# Side-chain swaps in an antibody against RsfS

The surface that this antibody covered on ribosomal silencing factor RsfS, from Gammaproteobacteria, had three parts: a helical stretch bearing aromatic residues, leucines and an arginine, a group of strands with largely nonpolar side chains, and neighbouring loops, one of them rich in charge. The binder was an Fv, the paired variable domains of a heavy chain (HC) and a light chain (LC).

Target sequence: MRTEDLLHCTLNDLSDLKAVNVRPIDVRKITPLADYMVIATGNSSRHVRSIAENLITHMKGRMVCPGGIEGDKDDEWVLVDLGDVIVHIMQQRTRDFYNLEKLWAPVYQDQDEEVALA

Starting Fv: VH: QVQLVQSGAEVKKPGASVKVSCKAFGYTFNYVFLHWVRQAPGQGLEWVGWIYPVAGNTNYAQKFQGRVTMTRDTSISTAYMELSRLRSDDTAVYYCARPYPRPASFGIWGQGTMVTVSS VL: DIQMTQSPSSVSASVGDRVTIACRASESVYDYLNWYQQRPGKAPQLLIYAASKLASGVPSRFSGSGSGTDFTLTINSLQPEDFATYYCQQMSMDSSTFGGGTKLEIK

Backbone model:
């Protein structure tokens, strides 16, 4: 699956799973390890875990081979590795703590022109 | 099992540099912040900084700005901390640690690397 | 930088005693406050995270409380393995600061 199609499917799945404040970031200029990082919020530990597990299941149904799930024990933050797309699913408090926009500030400021709308 | 394994003890002279390694096992190294913490003999714990391996970006405690460099090699799941212009008060055990169970807590630690700086 | 003041710096106690260790931050750290146990010659081990949550495998005789600037680690009914040094830590993505430590010794 092409990166743009994978990103589109990811954003649609996150919307269907009721993820909040979904933000794709093009990281091609930062790292060779992924093309996009997608940041999304879940409203509870159960919702965060549910989003992650359903995303994996949906991608397997599309013949995408996910790298897996990583995360903390309390499911305040879960990472889903979809290869070219890396999804960070966090409760709002953990998203505020990480402030991932601070980590990627130069790339984040340029994202509006390159991000496909879901 | 999740573990962090560090390089062996080092003895250095003042003015030299040291590079300590930390190899990760049992988790996806690229997507987890890695921190460095040191402890001088008989003293408390002191945070040195972190690296986010997937992006390679770092953040250092102000005390170490200009003397510390943190790097990684994602192909072998290994992080490095290099400290330059060593002084005798840099003698310490240097630990790597990763967040667990939450981003704001260090639940997994390396075994420590003793760095001795003596003339 | 946030200063972490830990008290007492040492305490002597007997097996079965209750011990309380205090940690104070110079400004609010909310509940981004951890407690670590360190035995001599060993790496620190996480005891308490998020001010009050027990880390995996930590006995229930340990408890943490507090929020904002004032935090407490309590050890009920001390056991021989509890004689160690204890550190509090505030954590943010910009910096992390440890308290000066509390050495818990056998009376």

All structures and binding outcomes described here were computed, not measured. Residues are numbered sequentially along each chain rather than by an antibody scheme, and binder residues carry an HC or LC label. Each step made one swap in the best design so far, called the reference, and was compared with it.

## Step 1: LC aspartate 31 to glutamate

When LC aspartate 31 became glutamate, predicted binding went down. In CDR-L1, LC Asp31 had formed a salt bridge with target Arg93. The variant could not be placed reliably on the target, so its contacts were unknown. Glutamate keeps the charge but adds a methylene group, which suggested that reach mattered as well as charge. The aspartate stayed.

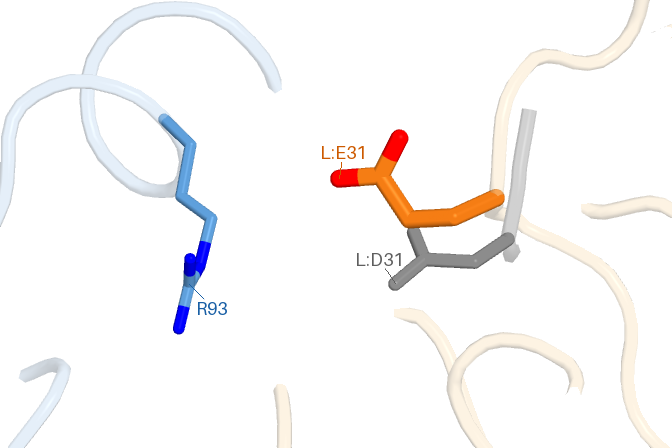
LC aspartate 31 (gray) to glutamate (orange), with target Arg93 (blue). The close-ups each come from a single predicted structure, whose polar contacts are dashed; a bond that most other predictions lack is treated as absent in the text.

## Step 2: HC arginine 102 to glutamine

HC arginine 102 to glutamine was predicted to bind more tightly than the reference. This CDR-H3 arginine had made salt bridges with target Asp74 and Glu76 and packed against the latter, but it also lay near the positive charge of target Arg93. Glutamine only grazed target Asp72 and Glu76, while HC Tyr52 gained packing against target Leu100.

Relief of the repulsion may have outweighed the lost bridges, which often contribute little when exposed to water. The glutamine was carried forward.

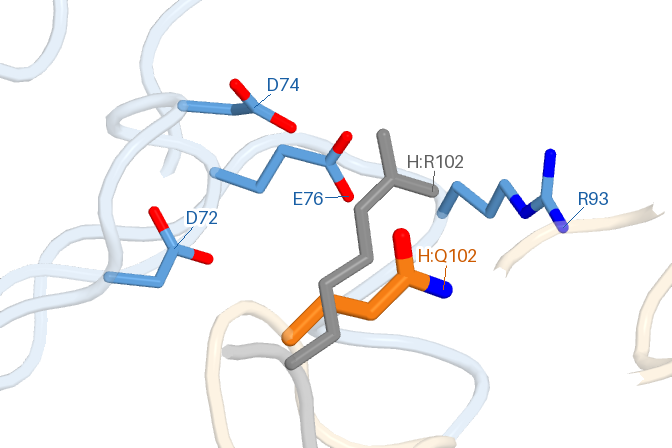
HC arginine 102 to glutamine, with target Asp72, Asp74, Glu76 and Arg93.

## Step 3: LC serine 92 to valine

The computed outcome of LC serine 92 to valine was a large loss in engagement of the target. LC Ser92, in CDR-L3, had made only glancing contact with target Phe97, and the variant gave no trustworthy bound structure. So little contact did not explain the loss. Valine branches right beside the backbone and may have disturbed the loop's shape. Serine was retained.

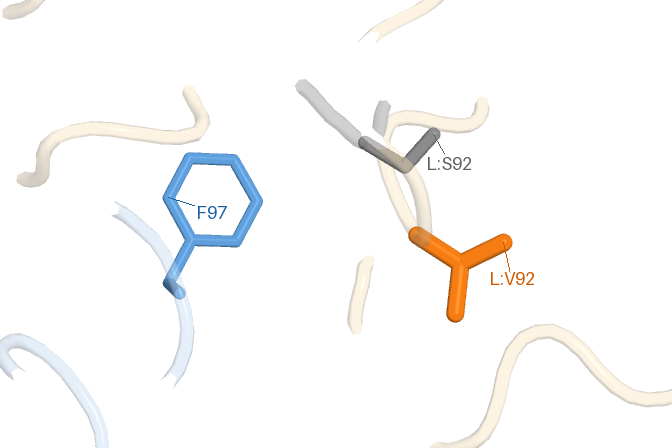
LC serine 92 to valine, overlaid on the earlier design's pose, with target Phe97.

## Step 4: HC proline 101 to glutamate

With HC proline 101 changed to glutamate, predicted binding went up sharply. Both residues packed against target Lys73 from CDR-H3. Nearby, HC Pro103 gained packing with target Glu76 and lost it with Phe97, and HC Thr28 stopped packing against target Glu70.

An acid beside a lysine is electrostatically favorable, and replacing proline frees the backbone. Either could have helped, although no new salt bridge appeared. This variant became the reference.

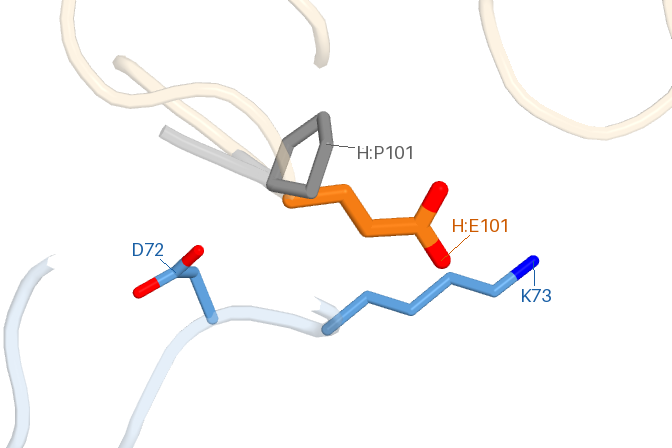
HC proline 101 to glutamate, with target Asp72 and Lys73.

## Step 5: LC serine 92 to valine

Tried on the updated reference, LC serine 92 to valine was flagged by the prediction as far looser. The serine had still only brushed target Phe97, and again the variant's position on the target was uncertain. The change in CDR-H3 had evidently not made valine acceptable in CDR-L3, and the swap was dropped.

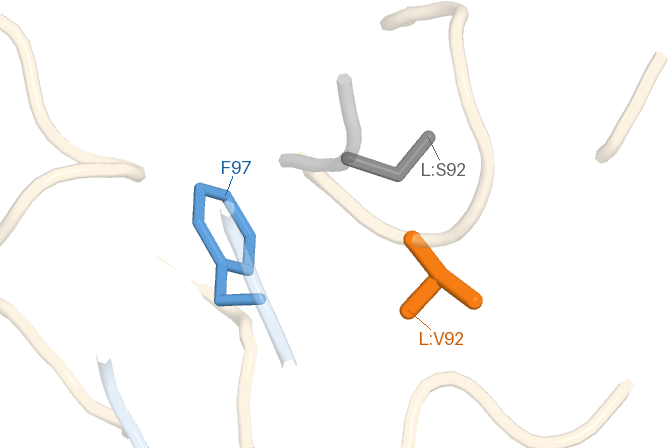
LC serine 92 to valine, superimposed on the earlier design's pose, with target Phe97.

## Step 6: HC threonine 28 to histidine

The modelled outcome of HC threonine 28 to histidine was essentially no change. In CDR-H1, threonine had hydrogen-bonded to target Glu70, including through the backbone. Histidine kept that bonding, added a hydrogen bond to target Asp81 and packed against both acids. New polar contacts must repay the cost of displacing water, and these may only have broken even. The reference stood.

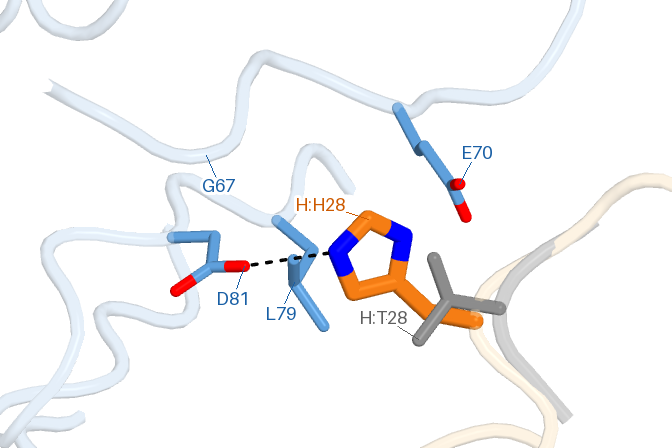
HC threonine 28 to histidine, with target Gly67, Glu70, Leu79 and Asp81.

## Step 7: HC asparagine 30 to aspartate

When HC asparagine 30 became aspartate, computed binding fell. Both versions of this CDR-H1 residue rested against target Leu33, so the contacts alone did not separate them. The two are nearly the same shape, and the likely cost was placing a full charge beside a nonpolar side chain. Asparagine was kept.

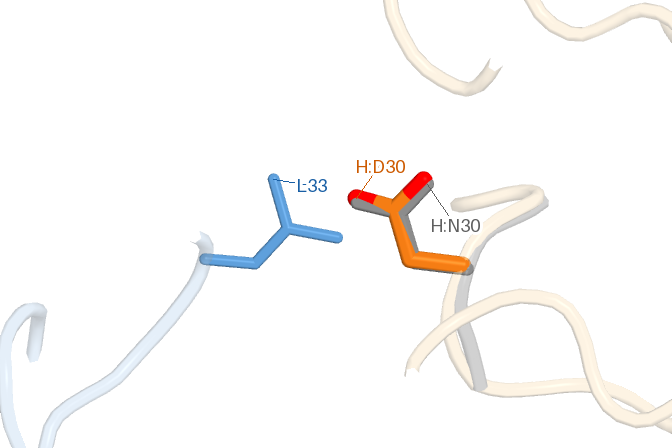
HC asparagine 30 to aspartate, with target Leu33.

## Step 8: HC alanine 104 to isoleucine

HC alanine 104 to isoleucine came out as probably tighter than the reference in the prediction. Alanine, in CDR-H3, had already packed against Phe97 on the target's helical stretch, and isoleucine kept the same partner. The larger hydrocarbon side chain plausibly covered the aromatic ring more fully than a methyl group could. Isoleucine joined the reference.

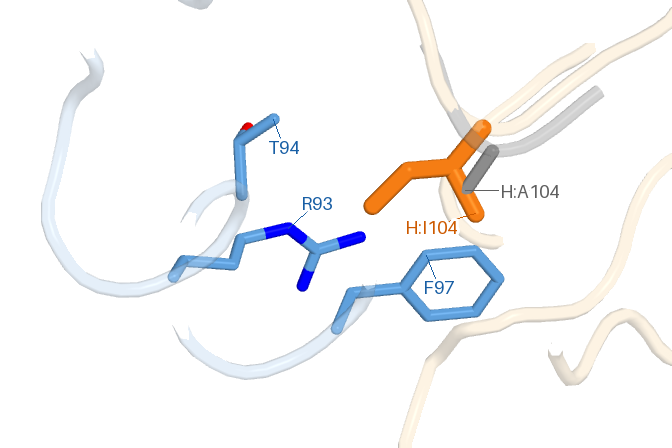
HC alanine 104 to isoleucine, with target Arg93, Thr94 and Phe97.

## Step 9: HC tyrosine 31 to aspartate

The predicted result of HC tyrosine 31 to aspartate was a large loss. The CDR-H1 tyrosine had lain against Leu79 and Ile86 on the target's strands, whereas the variant yielded no dependable arrangement of the complex. A short, charged side chain was presumably a poor substitute for a broad ring over this hydrophobic patch. Tyrosine stayed.

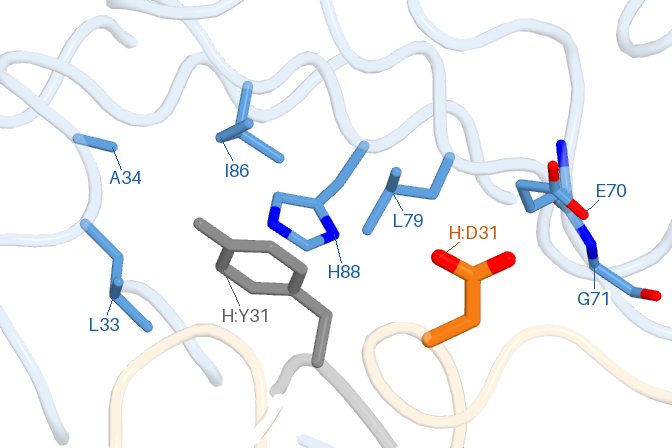
HC tyrosine 31 to aspartate, with target residues including Leu33, Leu79, Ile86 and His88.

## Step 10: HC tyrosine 52 to arginine

With HC tyrosine 52 changed to arginine, modelled binding dropped steeply. From CDR-H2, the tyrosine had packed against target Leu100 and Trp104. The arginine variant could not be positioned with confidence. Arginine is also large, but its charged tip prefers water or an acid, so bulk alone seemed insufficient for this nonpolar surface. The swap was set aside.

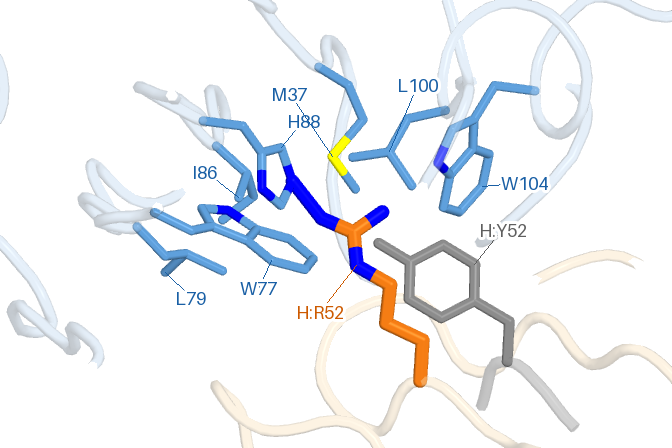
HC tyrosine 52 to arginine, with target residues including Met37, Trp77, Leu100 and Trp104.

## Step 11: HC threonine 28 to histidine

Repeated with HC Ile104 in place, HC threonine 28 to histidine was predicted to be about indistinguishable from the reference. Histidine again preserved the hydrogen bonding to target Glu70 and added a bond to Asp81. This time it packed against target Leu79 and Asp81, and HC Pro103 picked up target Trp77. Once more, extra contacts brought no clear advantage, and threonine remained.

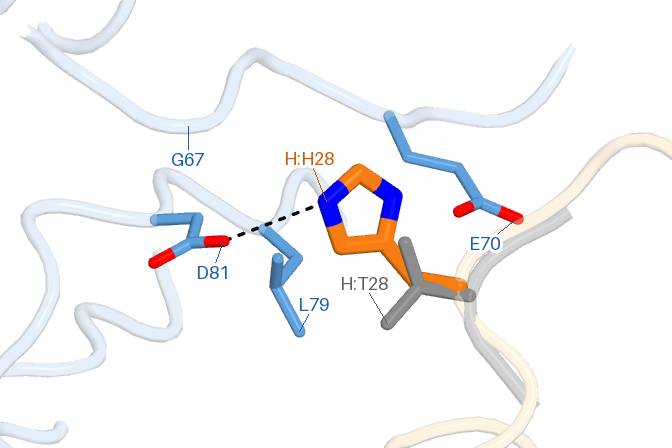
HC threonine 28 to histidine, with target Gly67, Glu70, Leu79 and Asp81.

## Step 12: LC methionine 93 to leucine

The computed outcome of LC methionine 93 to leucine was a loss. Both side chains reached from CDR-L3 to target Phe97 and Tyr98. Elsewhere, HC Pro103 gained packing against target Tyr98 and lost it against Asp72.

With the direct partners unchanged, the cause was unclear. Slender, flexible methionine may have fitted the two rings better than branched leucine did. Methionine was retained.

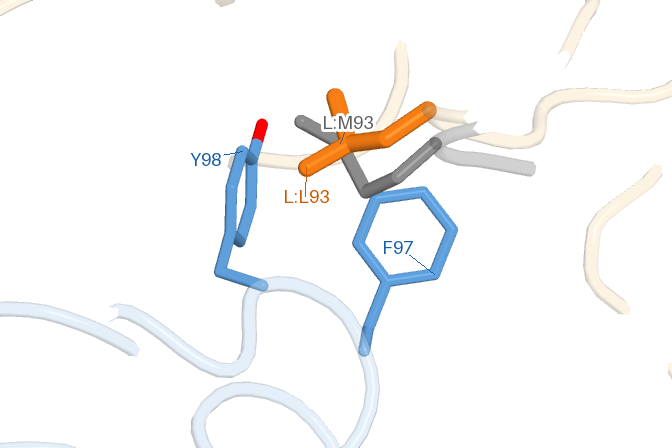
LC methionine 93 to leucine, with target Phe97 and Tyr98.

## Step 13: LC tyrosine 32 to aspartate

When LC tyrosine 32 became aspartate, predicted binding went far down. The CDR-L1 tyrosine had packed against target Arg93 and Phe97. Aspartate traded that packing for a salt bridge with Arg93, and the hydrogen bond between the backbones of HC Glu101 and target Lys73 disappeared. The new charge pair apparently could not make up for these losses, and the reference kept its tyrosine.

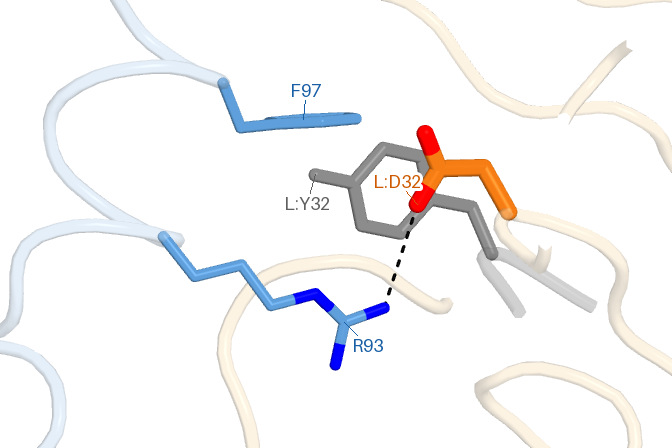
LC tyrosine 32 to aspartate, with target Arg93 and Phe97.

## Step 14: LC methionine 93 to proline

LC methionine 93 to proline was flagged in the modelling as much looser than the reference. Methionine had spanned target Phe97 and Tyr98, but proline reached only Phe97. Proline also restricts the backbone, so shorter reach and a strained CDR-L3 may together explain why it fared worse than leucine. It was not carried forward.

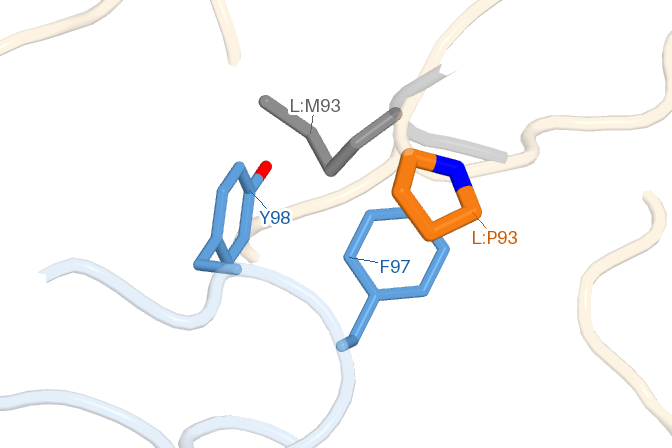
LC methionine 93 to proline, with target Phe97 and Tyr98.

## Step 15: HC glutamine 102 to aspartate

The predicted effect of HC glutamine 102 to aspartate on engagement was an improvement. Glutamine had skimmed target Asp72 and Glu76, and aspartate made similarly faint contact with those two and Asp74. Elsewhere in CDR-H3, HC Tyr100 gained packing against target Lys73, as did HC Pro103 against target Trp77.

An acid among acids would ordinarily be unfavorable, so its own contacts did not explain the gain. The shorter side chain may have let its neighbours settle closer, and the progression from positive to neutral to negative may have suited target Arg93. Aspartate replaced glutamine in the reference.

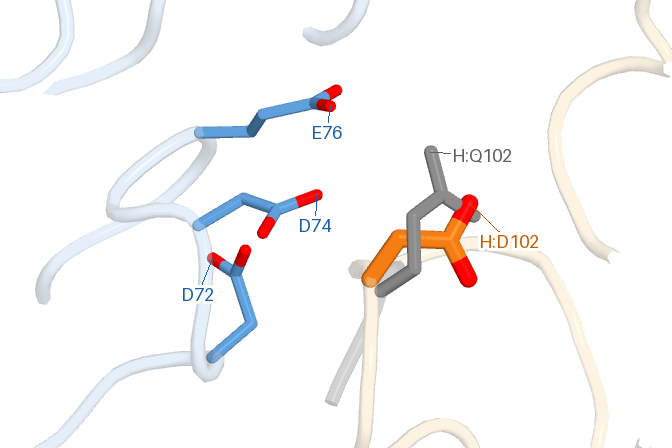
HC glutamine 102 to aspartate, with target Asp72, Asp74 and Glu76.

## Step 16: LC serine 92 to methionine

With LC serine 92 changed to methionine, predicted binding stayed about where it was. Like serine, methionine scarcely met target Phe97. HC Tyr52 gained packing against target Trp77, while LC Met91 lost its packing against Phe97. Tolerance of this longer residue suggested that valine's difficulty had been its branching near the backbone rather than its size. The reference kept serine.

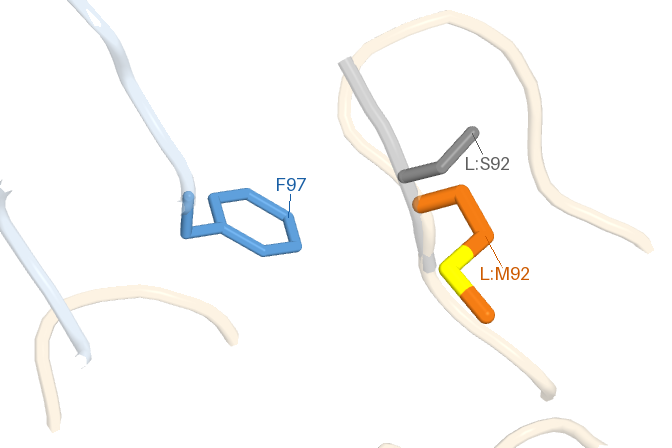
LC serine 92 to methionine, with target Phe97.

## Step 17: HC threonine 28 to aspartate

HC threonine 28 to aspartate was computed to be roughly level with the reference. Aspartate kept the backbone hydrogen bond to target Glu70 and packed against that residue, but it lost threonine's other hydrogen bond and brought a like charge near target Asp81. Together with the histidine results, this suggested a position fairly indifferent to these polar side chains. Threonine stayed.

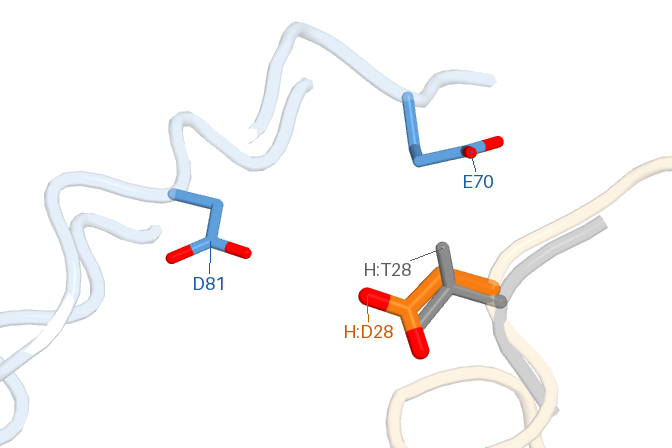
HC threonine 28 to aspartate, with target Glu70 and Asp81.

## The resulting design

The best design was the reference established in step 15. It differed from the start only in CDR-H3, through HC proline 101 to glutamate, HC arginine 102 to aspartate (by way of glutamine) and HC alanine 104 to isoleucine. It was predicted to bind far better than the starting Fv, and its interface was modelled with confidence.

Final Fv: VH: QVQLVQSGAEVKKPGASVKVSCKAFGYTFNYVFLHWVRQAPGQGLEWVGWIYPVAGNTNYAQKFQGRVTMTRDTSISTAYMELSRLRSDDTAVYYCARPYEDPISFGIWGQGTMVTVSS VL: DIQMTQSPSSVSASVGDRVTIACRASESVYDYLNWYQQRPGKAPQLLIYAASKLASGVPSRFSGSGSGTDFTLTINSLQPEDFATYYCQQMSMDSSTFGGGTKLEIK

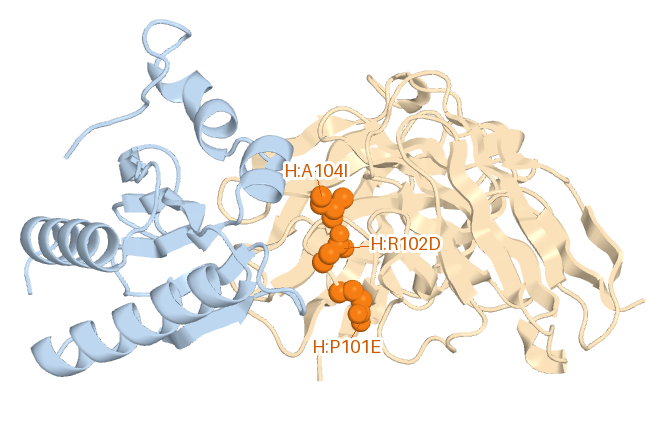
The whole final complex, with the target in pale blue, the binder in pale orange and the side chains that differ from the start as orange spheres.

## What RsfS wanted from a binder

The predictions favored aromatic and nonpolar side chains over the target's hydrophobic surfaces. In the final model, HC Tyr31 covered target Met37, Leu79 and Ile86, and HC Tyr52 met target Leu103 and Trp104. Target Phe97 was surrounded by HC Ile104, LC Tyr32, LC Met91 and LC Met93. Shape appeared to matter there, since isoleucine outranked alanine at HC 104 and methionine outranked leucine and proline at LC 93.

Around the charged residues, the predictions favored aspartate over glutamate at LC 31, opposite target Arg93. They also favored glutamate at HC 101, whose backbone bonded to that of target Lys73, and aspartate ahead of glutamine and then arginine at HC 102. HC 28 accepted threonine, histidine or aspartate about equally, and LC 92 accepted serine or methionine.

The predictions disfavored charged replacements for the tyrosines at HC 31, HC 52 and LC 32, even when a salt bridge resulted. They also argued against aspartate at HC 30, beside target Leu33, and against valine at LC 92.